The surface covered by this binder was a largely helical face of a bacterial hemerythrin domain-containing protein, where nonpolar side chains lay among charged ones and loops lined the edges. The binder was a 75-residue minibinder that laid its first helix along this face, with support from its second. Every structure and outcome here came from computational prediction, not measurement, and real binding may differ.

Target sequence: MPPAALTIIRDEHRTLTAVLQGLQFLVKDVRDREIAPDFELFTIILDYIDVFPDRFHHPKENDHLFKRLRARTREADAVLDELEAEHAQGERLIHELRHALALWRVSGREGLAGFARAVDGYVDLHWTHMRKEEDVVMPLAERALAPEDWAAIDAAFRANDDPVFGAKPGQEFRRLFQLIVNLAPPPLGVGEAREAPKR

Starting binder: MSKETEFYLMLINLVETIVDTWVKYGNMSDEEKKELLELLLELYEKAEKYFEENGEDENAKEVKKAIRKVKKKLQ

This is the structural model for those sequences.
């Protein structure tokens, strides 16, 4: 049986993967079908990425899993340095995504390519990042950490008292779902057709 | 595969994964968890109708299984 923390990390990685794939799909859909972008939908997706997997997930890894692994072995230090730097880089890239989205909103179609490139860069960072965690760090942690390490890490990963996510996750998800359903015109969904923006 | 079918499959994957993670790990009341599951059910029911009307029989069958699972969780 894997430790509870590793199961939680893998589940959170699956969620981030789905969100990032959805983001890339939506950008490609706007480009390929030449339809009007729903900037509010993109904003909500970026809000989700800023709050749920990145802000909820990364501090638990840095402060608990990685810290305890460094204390047990030096073998992982280089990859942990890379992963911690990538956590910080991911936070900066979210701000760059928000900026690129704002530029797309005011520039019309000219901004789409810039936003698409920013999305792809963010996604590429996270694909490589999650592979390193699952393929390199987790096997090392399973070999190197003691039962008391896992007890402390599991307790930290089970603590779900983040004030940002607290009583609001249902409301933010409800808005995301409603916007997605309303974006999809019949017969795909129940939303109304949107006119293409000029330029 | 039609672009509309791809869109529904993307929506199902996105919403299903977010709801599963928030129900498992989110700091939410039982009422809030039920609301998320009801939203997921709404998506499934719309997707089922689309798949049945467009000859996507295997996708419709899989969504019917998912609907039954969510309804059990709501009870």
């Amino acid at each position: 049986m894997p430790p509870a923390a590793l199961t939680i990390i893998r589940d959170e990685h699956r969620t981030l993967t789905a969100v990032l794939q959805g983001l890339q799909f939506l950008v490609k859909d706007v480009r390929d079908r030449e339809i009007a972008p729903d900037f509010e939908l993109f904003t909500i997706i970026l809000d989700y990425i800023d709050v749920f997997p990145d802000r909820f997930h990364h501090p638990k890894e840095n402060d608990h899993l990685f810290k305890r692994l460094r204390a047990r072995t030096r073998e992982a230090d280089a990859v942990l340095d890379e992963l911690e730097a990538e956590h910080a880089q991911g936070e900066r890239l979210i701000h760059e995504l928000r900026h690129a989205l704002a530029l797309w909103r005011v520039s019309g179609r000219e901004g789409l390519a810039g936003f698409a490139r920013a999305v792809d860069g963010y996604v590429d960072l996270h694909w490589t990042h999650m592979r390193k965690e699952e393929d390199v760090v987790m096997p090392l942690a399973e070999r190197a950490l003691a039962p008391e390490d896992w007890a402390a890490i599991d307790a930290a990963f089970r603590a779900n008292d983040d004030p940002v996510f607290g009583a609001k996750p249902g409301q933010e998800f409800r808005r995301l779902f409603q916007l997605i359903v309303n974006l999809a015109p019949p017969p795909l969904g129940v939303g109304e057709a949107r006119e293409a923006p000029k330029r | 595969m039609s672009k509309e079918t791809e869109f529904y499959l993307m929506l199902i994957n996105l919403v299903e994964t977010i709801v599963d993670t928030w129900v498992k790990y989110g700091n939410m009341s039982d009422e809030e968890k039920k609301e998320l599951l009801e939203l997921l059910l709404e998506l499934y029911e719309k997707a089922e109708k689309y798949f049945e009307e467009n000859g996507e029989d295997e996708n419709a069958k899989e969504v019917k299984k998912a609907i039954r699972k969510v309804k059990k969780k709501l009870q």

Edits always refer to the binder. Each variant was made from the best design so far, called the reference, and compared with it.

## Variant 1: Leu43Lys

Leu43, on the second helix, rested against target Phe177. Judged against the reference, Leu43Lys diminished predicted binding and was dropped. The binder could no longer be placed reliably, perhaps because a charged side chain suited that aromatic neighbour poorly.

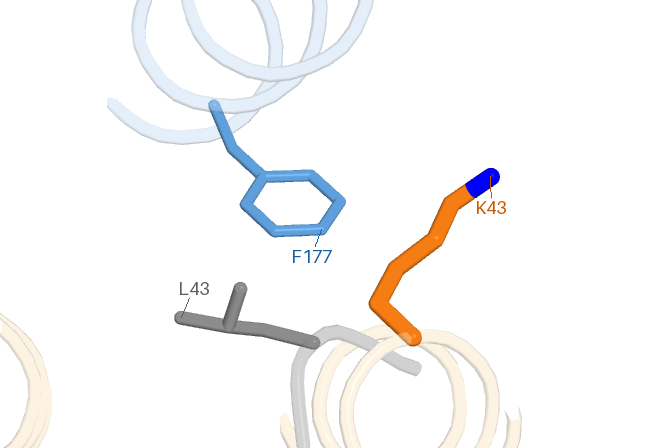
Leu43Lys overlaid on the earlier pose near Phe177, with the old side chain gray, the new one orange and target residues blue. Throughout, dashed lines are the polar contacts of just the one model drawn; a bond that most other predictions lack is treated as absent in the text.

## Variant 2: Met28Ile + Leu36Ile + Glu42Arg

Binder Met28, in a loop, touched target Pro169. On the second helix, Leu36 met target Phe173, while Glu42 had no regular partner. With these edits, the reference was roughly matched in predicted binding, and it stayed.

Ile28 lost its contact, Ile36 grazed target Phe177, and Arg42 reached target Val190. Gains and losses may have cancelled.

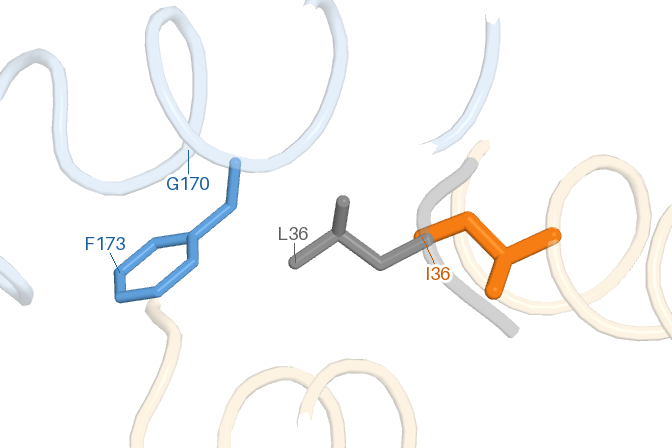
Leu36Ile beside target Gly170 and Phe173.

## Variant 3: Glu4Lys + Met10Phe + Leu36Phe

On the first helix, Glu4 made no lasting contact and Met10 lay over target Gly22 and Phe25; farther along, Leu36 touched target Phe173. When assessed, this binder was predicted to underperform the reference. It had no dependable placement. Either new ring might have crowded the interface, but no edit was isolated.

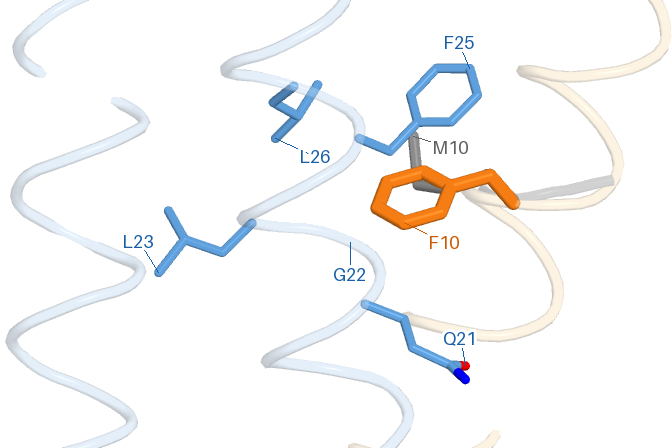
Met10Phe overlaid on the earlier pose, near target Gly22 and Phe25.

## Variant 4: Phe7Val + Met28Arg + Tyr50Phe

Binder Phe7 sat against target Phe25 and Ala184, Met28 met target Pro169, and Tyr50 brushed target Pro187 and Leu188. This variant was expected to leave the binder less able to bind. Its position on the target was uncertain, so contacts could not assign blame, though lost nonpolar surface was a plausible cause.

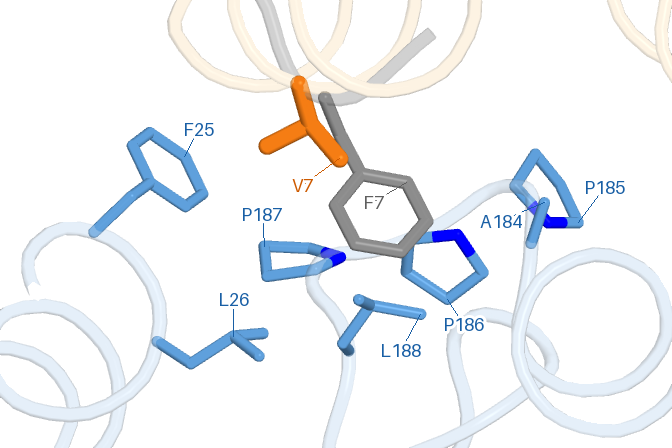
Phe7Val near target Phe25, Leu26 and Ala184.

## Variant 5: Lys3Tyr

Lys3, at the start of the first helix, had no consistent partner. Against the reference, Lys3Tyr greatly improved predicted binding and was carried forward.

The ring lay against target Phe25, Arg33 and the stretch from Arg194 to Pro197, and the tyrosine hydrogen-bonded to target Asp29. The binder also shifted. Tyrosine probably suited this mixed patch by offering both a broad ring and a polar tip.

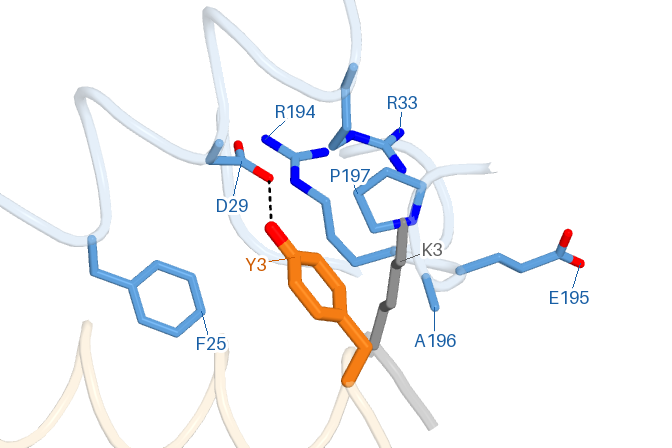
Lys3Tyr among target Phe25, Asp29, Arg33 and Arg194 to Pro197.

## Variant 6: Phe7Lys + Leu14Met + Thr21Phe

Along the first helix, Phe7 now touched target Phe25, Leu183, Pro185 and Arg194, and Leu14 met target Val19 and Ile45. Thr21 hydrogen-bonded to target Tyr48, beside Phe52 and Phe165. With these edits, the reference was outperformed in predicted binding, and all three were kept.

The binder shifted again. Lys7 formed a salt bridge with target Asp29 and a hydrogen bond to the target's Leu183 backbone. Met14 touched target Val19 and Ile180, while Phe21 met target Asp11, Glu12, Phe52 and Phe56. Charge pairing and aromatic packing may both have helped, but their shares could not be separated.

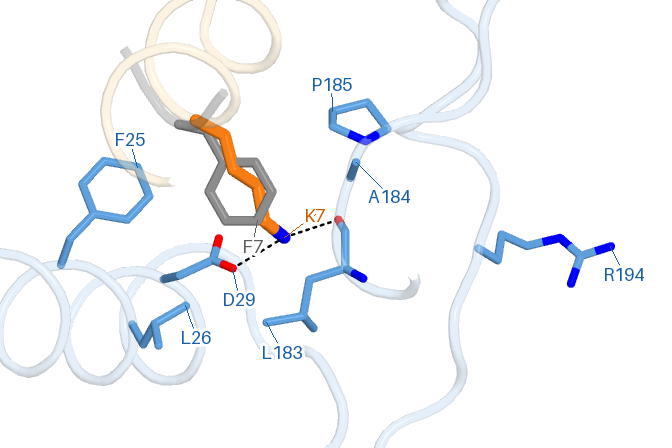
Phe7Lys near target Phe25, Asp29 and Leu183.

## Variant 7: Phe21Lys

Binder Phe21 lay between the target's acidic Asp11 and Glu12 and its aromatic Phe52 and Phe56. On assessment, the lysine version fell far below the reference in predicted binding. Lys21 paired with target Glu12 and touched Thr15 but left both rings. A salt bridge apparently could not replace that packing.

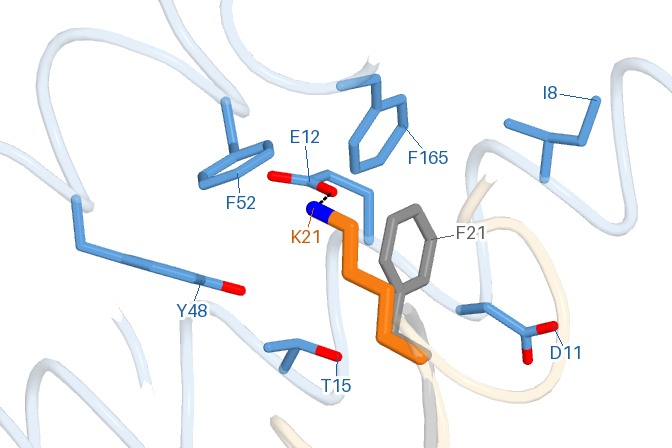
Phe21Lys near target Glu12, Thr15 and Phe52.

## Variant 8: Met14Tyr + Val15Ile + Lys46Ile

Binder Met14 touched target Val19 and Ile180, Val15 met target Phe177 and Ile180, and Lys46 hydrogen-bonded to the target's Val181 backbone. The variant was expected to leave the binder far less able to bind.

Tyr14 lost target Ile180, Ile15 lost target Phe177, and Ile46 exchanged its hydrogen bond for nonpolar contacts. Extra bulk in the middle of the first helix may have spoiled the fit, though the lost bond could also have mattered.

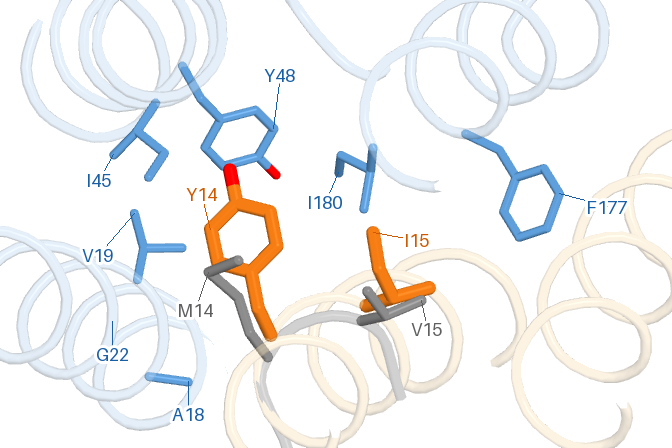
Met14Tyr + Val15Ile near target Val19, Phe177 and Ile180.

## Variant 9: Tyr8Phe

Binder Tyr8 leaned on the target loop at Ala184 and Pro185, hydrogen-bonding to the latter's backbone. Judged against the reference, Tyr8Phe made little difference to predicted binding and was not kept. The ring held both contacts, suggesting that the hydroxyl added little.

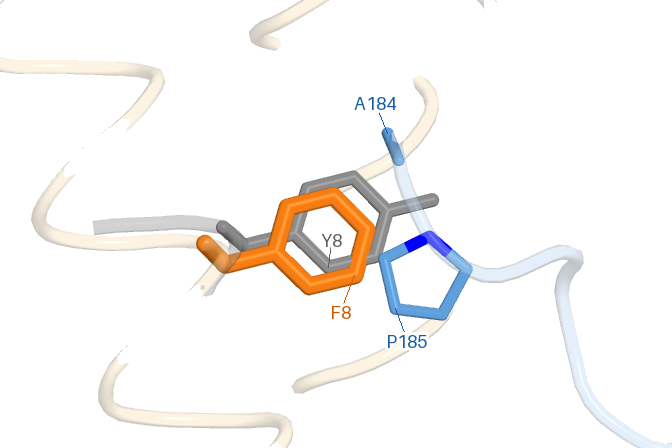
Tyr8Phe beside target Ala184 and Pro185.

## Variant 10: Phe21Met

Binder Phe21 still touched target Asp11, Glu12, Phe52 and Phe56. With methionine substituted, the reference remained the better predicted binder. Met21 reached target Glu12, Thr15 and Phe52, but not Phe56. A flexible chain probably filled this site less well than a flat ring.

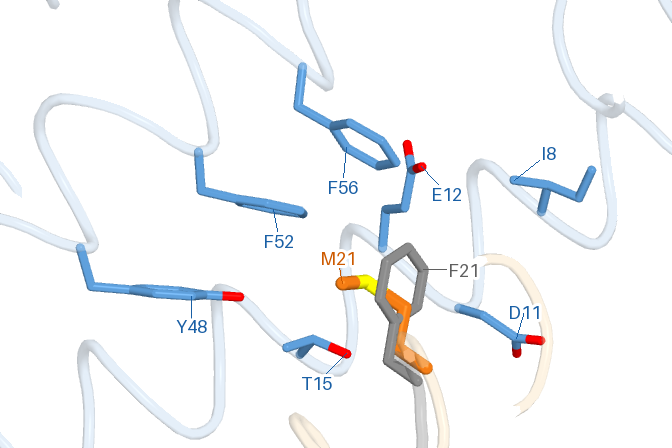
Phe21Met near target Glu12, Thr15, Phe52 and Phe56.

## Variant 11: Tyr3His

Binder Tyr3 now rested on target Phe25 and Arg33 and hydrogen-bonded to Asp29. When assessed, the histidine version was predicted to perform like the reference, so tyrosine stayed. His3 made the same contacts, suggesting that another polar ring could do the job.

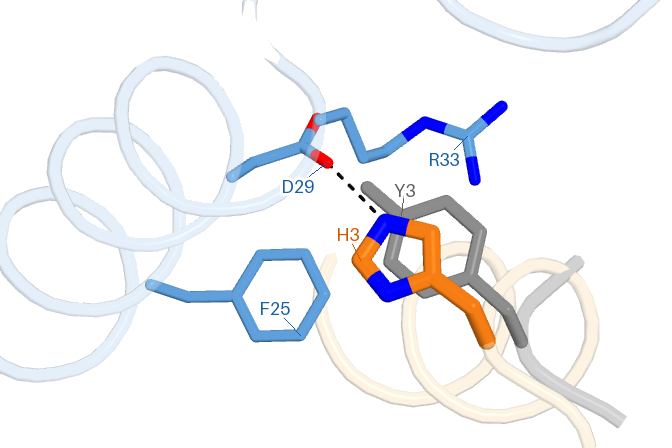
Tyr3His beside target Phe25, Asp29 and Arg33.

## Variant 12: Ile18Pro

Ile18, within the first helix, touched target Val19, Phe173 and Phe177. Ile18Pro was expected to leave the binder better able to bind, and this became the reference.

Pro18 met target Thr15 and Phe177. Binder Met10 and Asn13 gained contacts with target Gln21, and Met14 reached target Leu26, while some contacts near the helix's start disappeared. Proline usually disrupts helices, but here its compact ring or a slight bend may have seated its neighbours better.

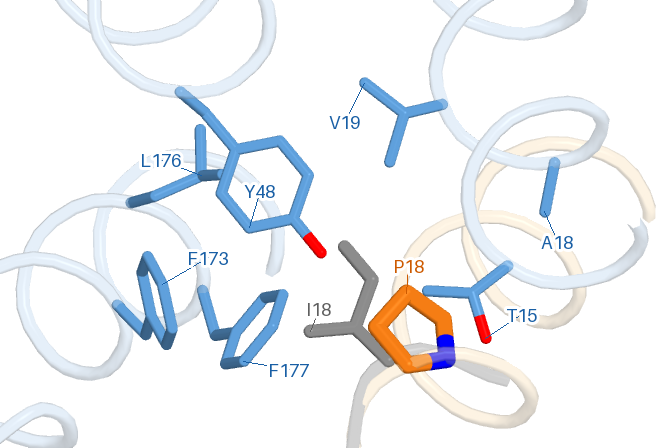
Ile18Pro near target Thr15, Val19, Phe173 and Phe177.

## Variant 13: Tyr8Phe + Asn13Asp + Phe21Ile

Binder Tyr8 touched target Ala184 and Pro185, Asn13 hydrogen-bonded to target Gln21, and Phe21 occupied its acidic and aromatic site. Against the reference, these edits greatly diminished predicted binding.

Phe8 kept its packing, Asp13 lost the bond to Gln21, and Ile21 retained only target Asp11. Since Tyr8Phe alone had been neutral earlier, the other two edits were the likelier causes.

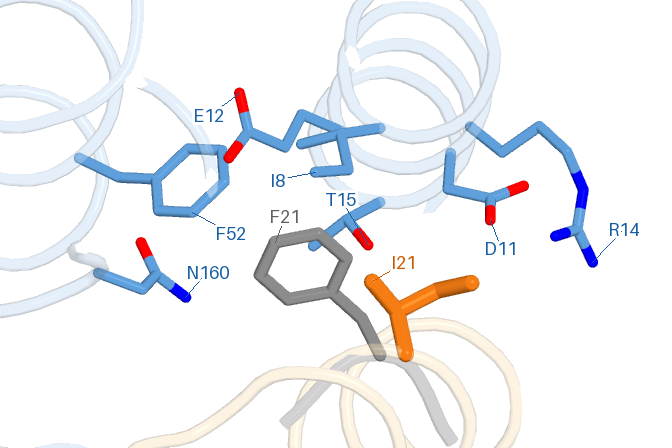
Phe21Ile near target Asp11, Glu12 and Phe52.

## Variant 14: Leu43Tyr

Binder Leu43 by now sat against target Val181. With tyrosine there, the reference was still the better predicted binder. Tyr43 kept that contact, but binder Leu11 lost target Ile180 and Ala184, and Pro18 lost target Phe177. The larger ring may have nudged the first helix away.

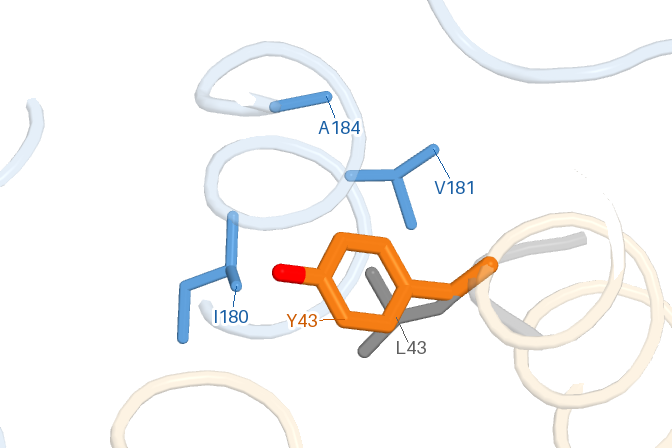
Leu43Tyr beside target Ile180, Val181 and Ala184.

## Variant 15: Lys7Leu

Binder Lys7 lay against target Phe25, no longer making its salt bridge. On assessment, the leucine version underperformed the reference in predicted binding. The binder shifted, Leu7 met target Leu41, and Tyr3 lost target Asp29 and Arg33. Leucine may have favored a nonpolar site at the expense of those contacts.

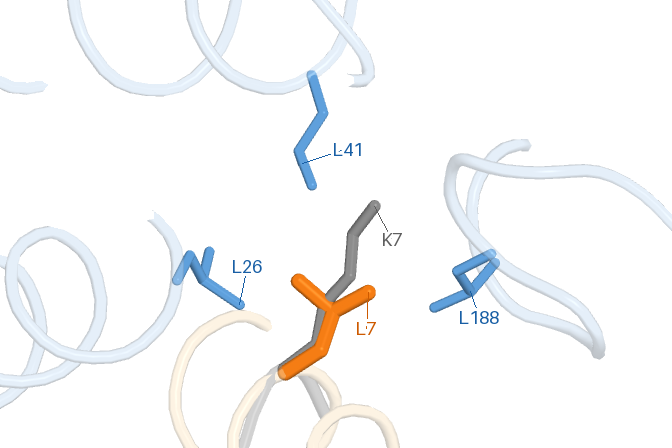
Lys7Leu near target Leu26, Leu41 and Leu188, with the old binder overlaid on the new pose.

## Variant 16: Val15Glu

Binder Val15 rested on target Ile180. Val15Glu was expected to leave the binder much less able to bind. Glu15 formed a salt bridge with target Arg14, but in a different binding arrangement, probably because the original nonpolar site could not accommodate a charge.

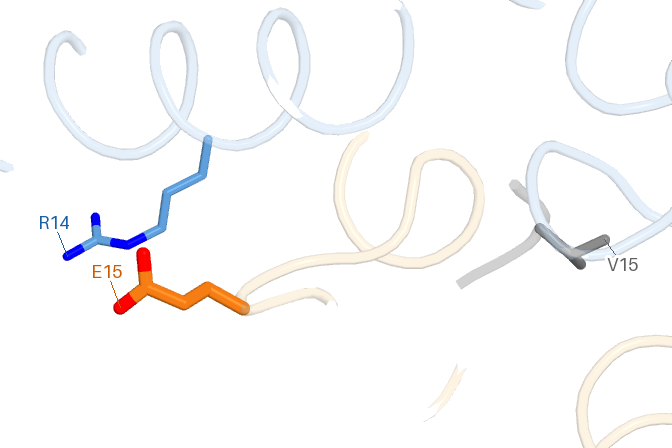
Val15Glu beside target Arg14, with the old binder overlaid on the new pose.

## Variant 17: Tyr3Gln + Lys7Tyr + Met14Val

Binder Tyr3 engaged target Asp29 and Arg33, Lys7 touched target Phe25, and Met14 reached target Gly22, Leu26, Ile45 and Ile180. Judged against the reference, these edits sharply diminished predicted binding.

Gln3 kept only target Arg33, while Tyr7 and Val14 merely skimmed the surface. The lost hydrogen bond and valine's shorter reach were plausible causes, though neither was tested alone.

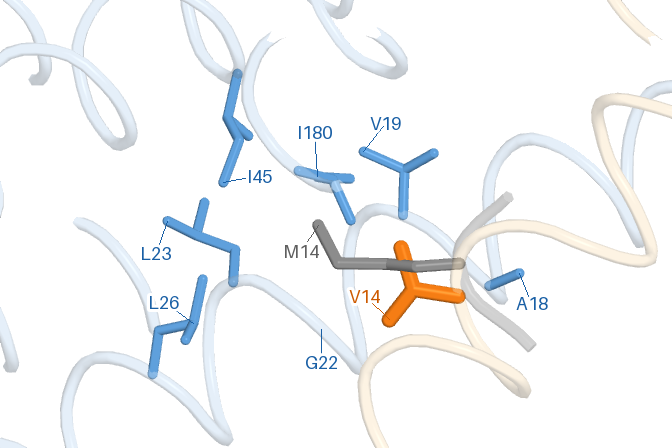
Met14Val near target Gly22, Leu26, Ile45 and Ile180.

## What this target wanted

The best design was variant 12, carrying Lys3Tyr + Phe7Lys + Leu14Met + Ile18Pro + Thr21Phe. It was predicted to bind far better than the start, with a confidently modelled interface.

Final binder: MSYETEKYLMLINMVETPVDFWVKYGNMSDEEKKELLELLLELYEKAEKYFEENGEDENAKEVKKAIRKVKKKLQ

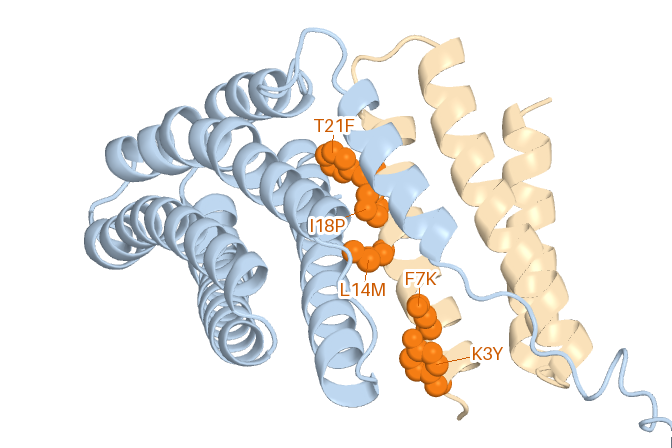
The final complex, with the target pale blue, the binder pale orange and side chains that differ from the start as orange spheres.

The predictions favored a ring near each end of the binder's first helix. Position 3 suited tyrosine or histidine, able to hydrogen-bond to target Asp29 beside Arg33. Position 21 suited phenylalanine against target Phe52 and Phe56, where lysine and methionine fell short.

Between them, the favored binder set Leu11, Met14 and Val15 around target Ile180, with proline preferred to isoleucine at 18 and lysine to leucine at 7. Its second helix covered target Arg174, Phe177 and Val181, with leucine the best residue tried at 43.

The predictions argued against charge at binder positions 15 and 43, a bulky ring at 43 and, less certainly, resizing Met14. New salt bridges did not appear to repay the loss of well-fitted nonpolar contacts.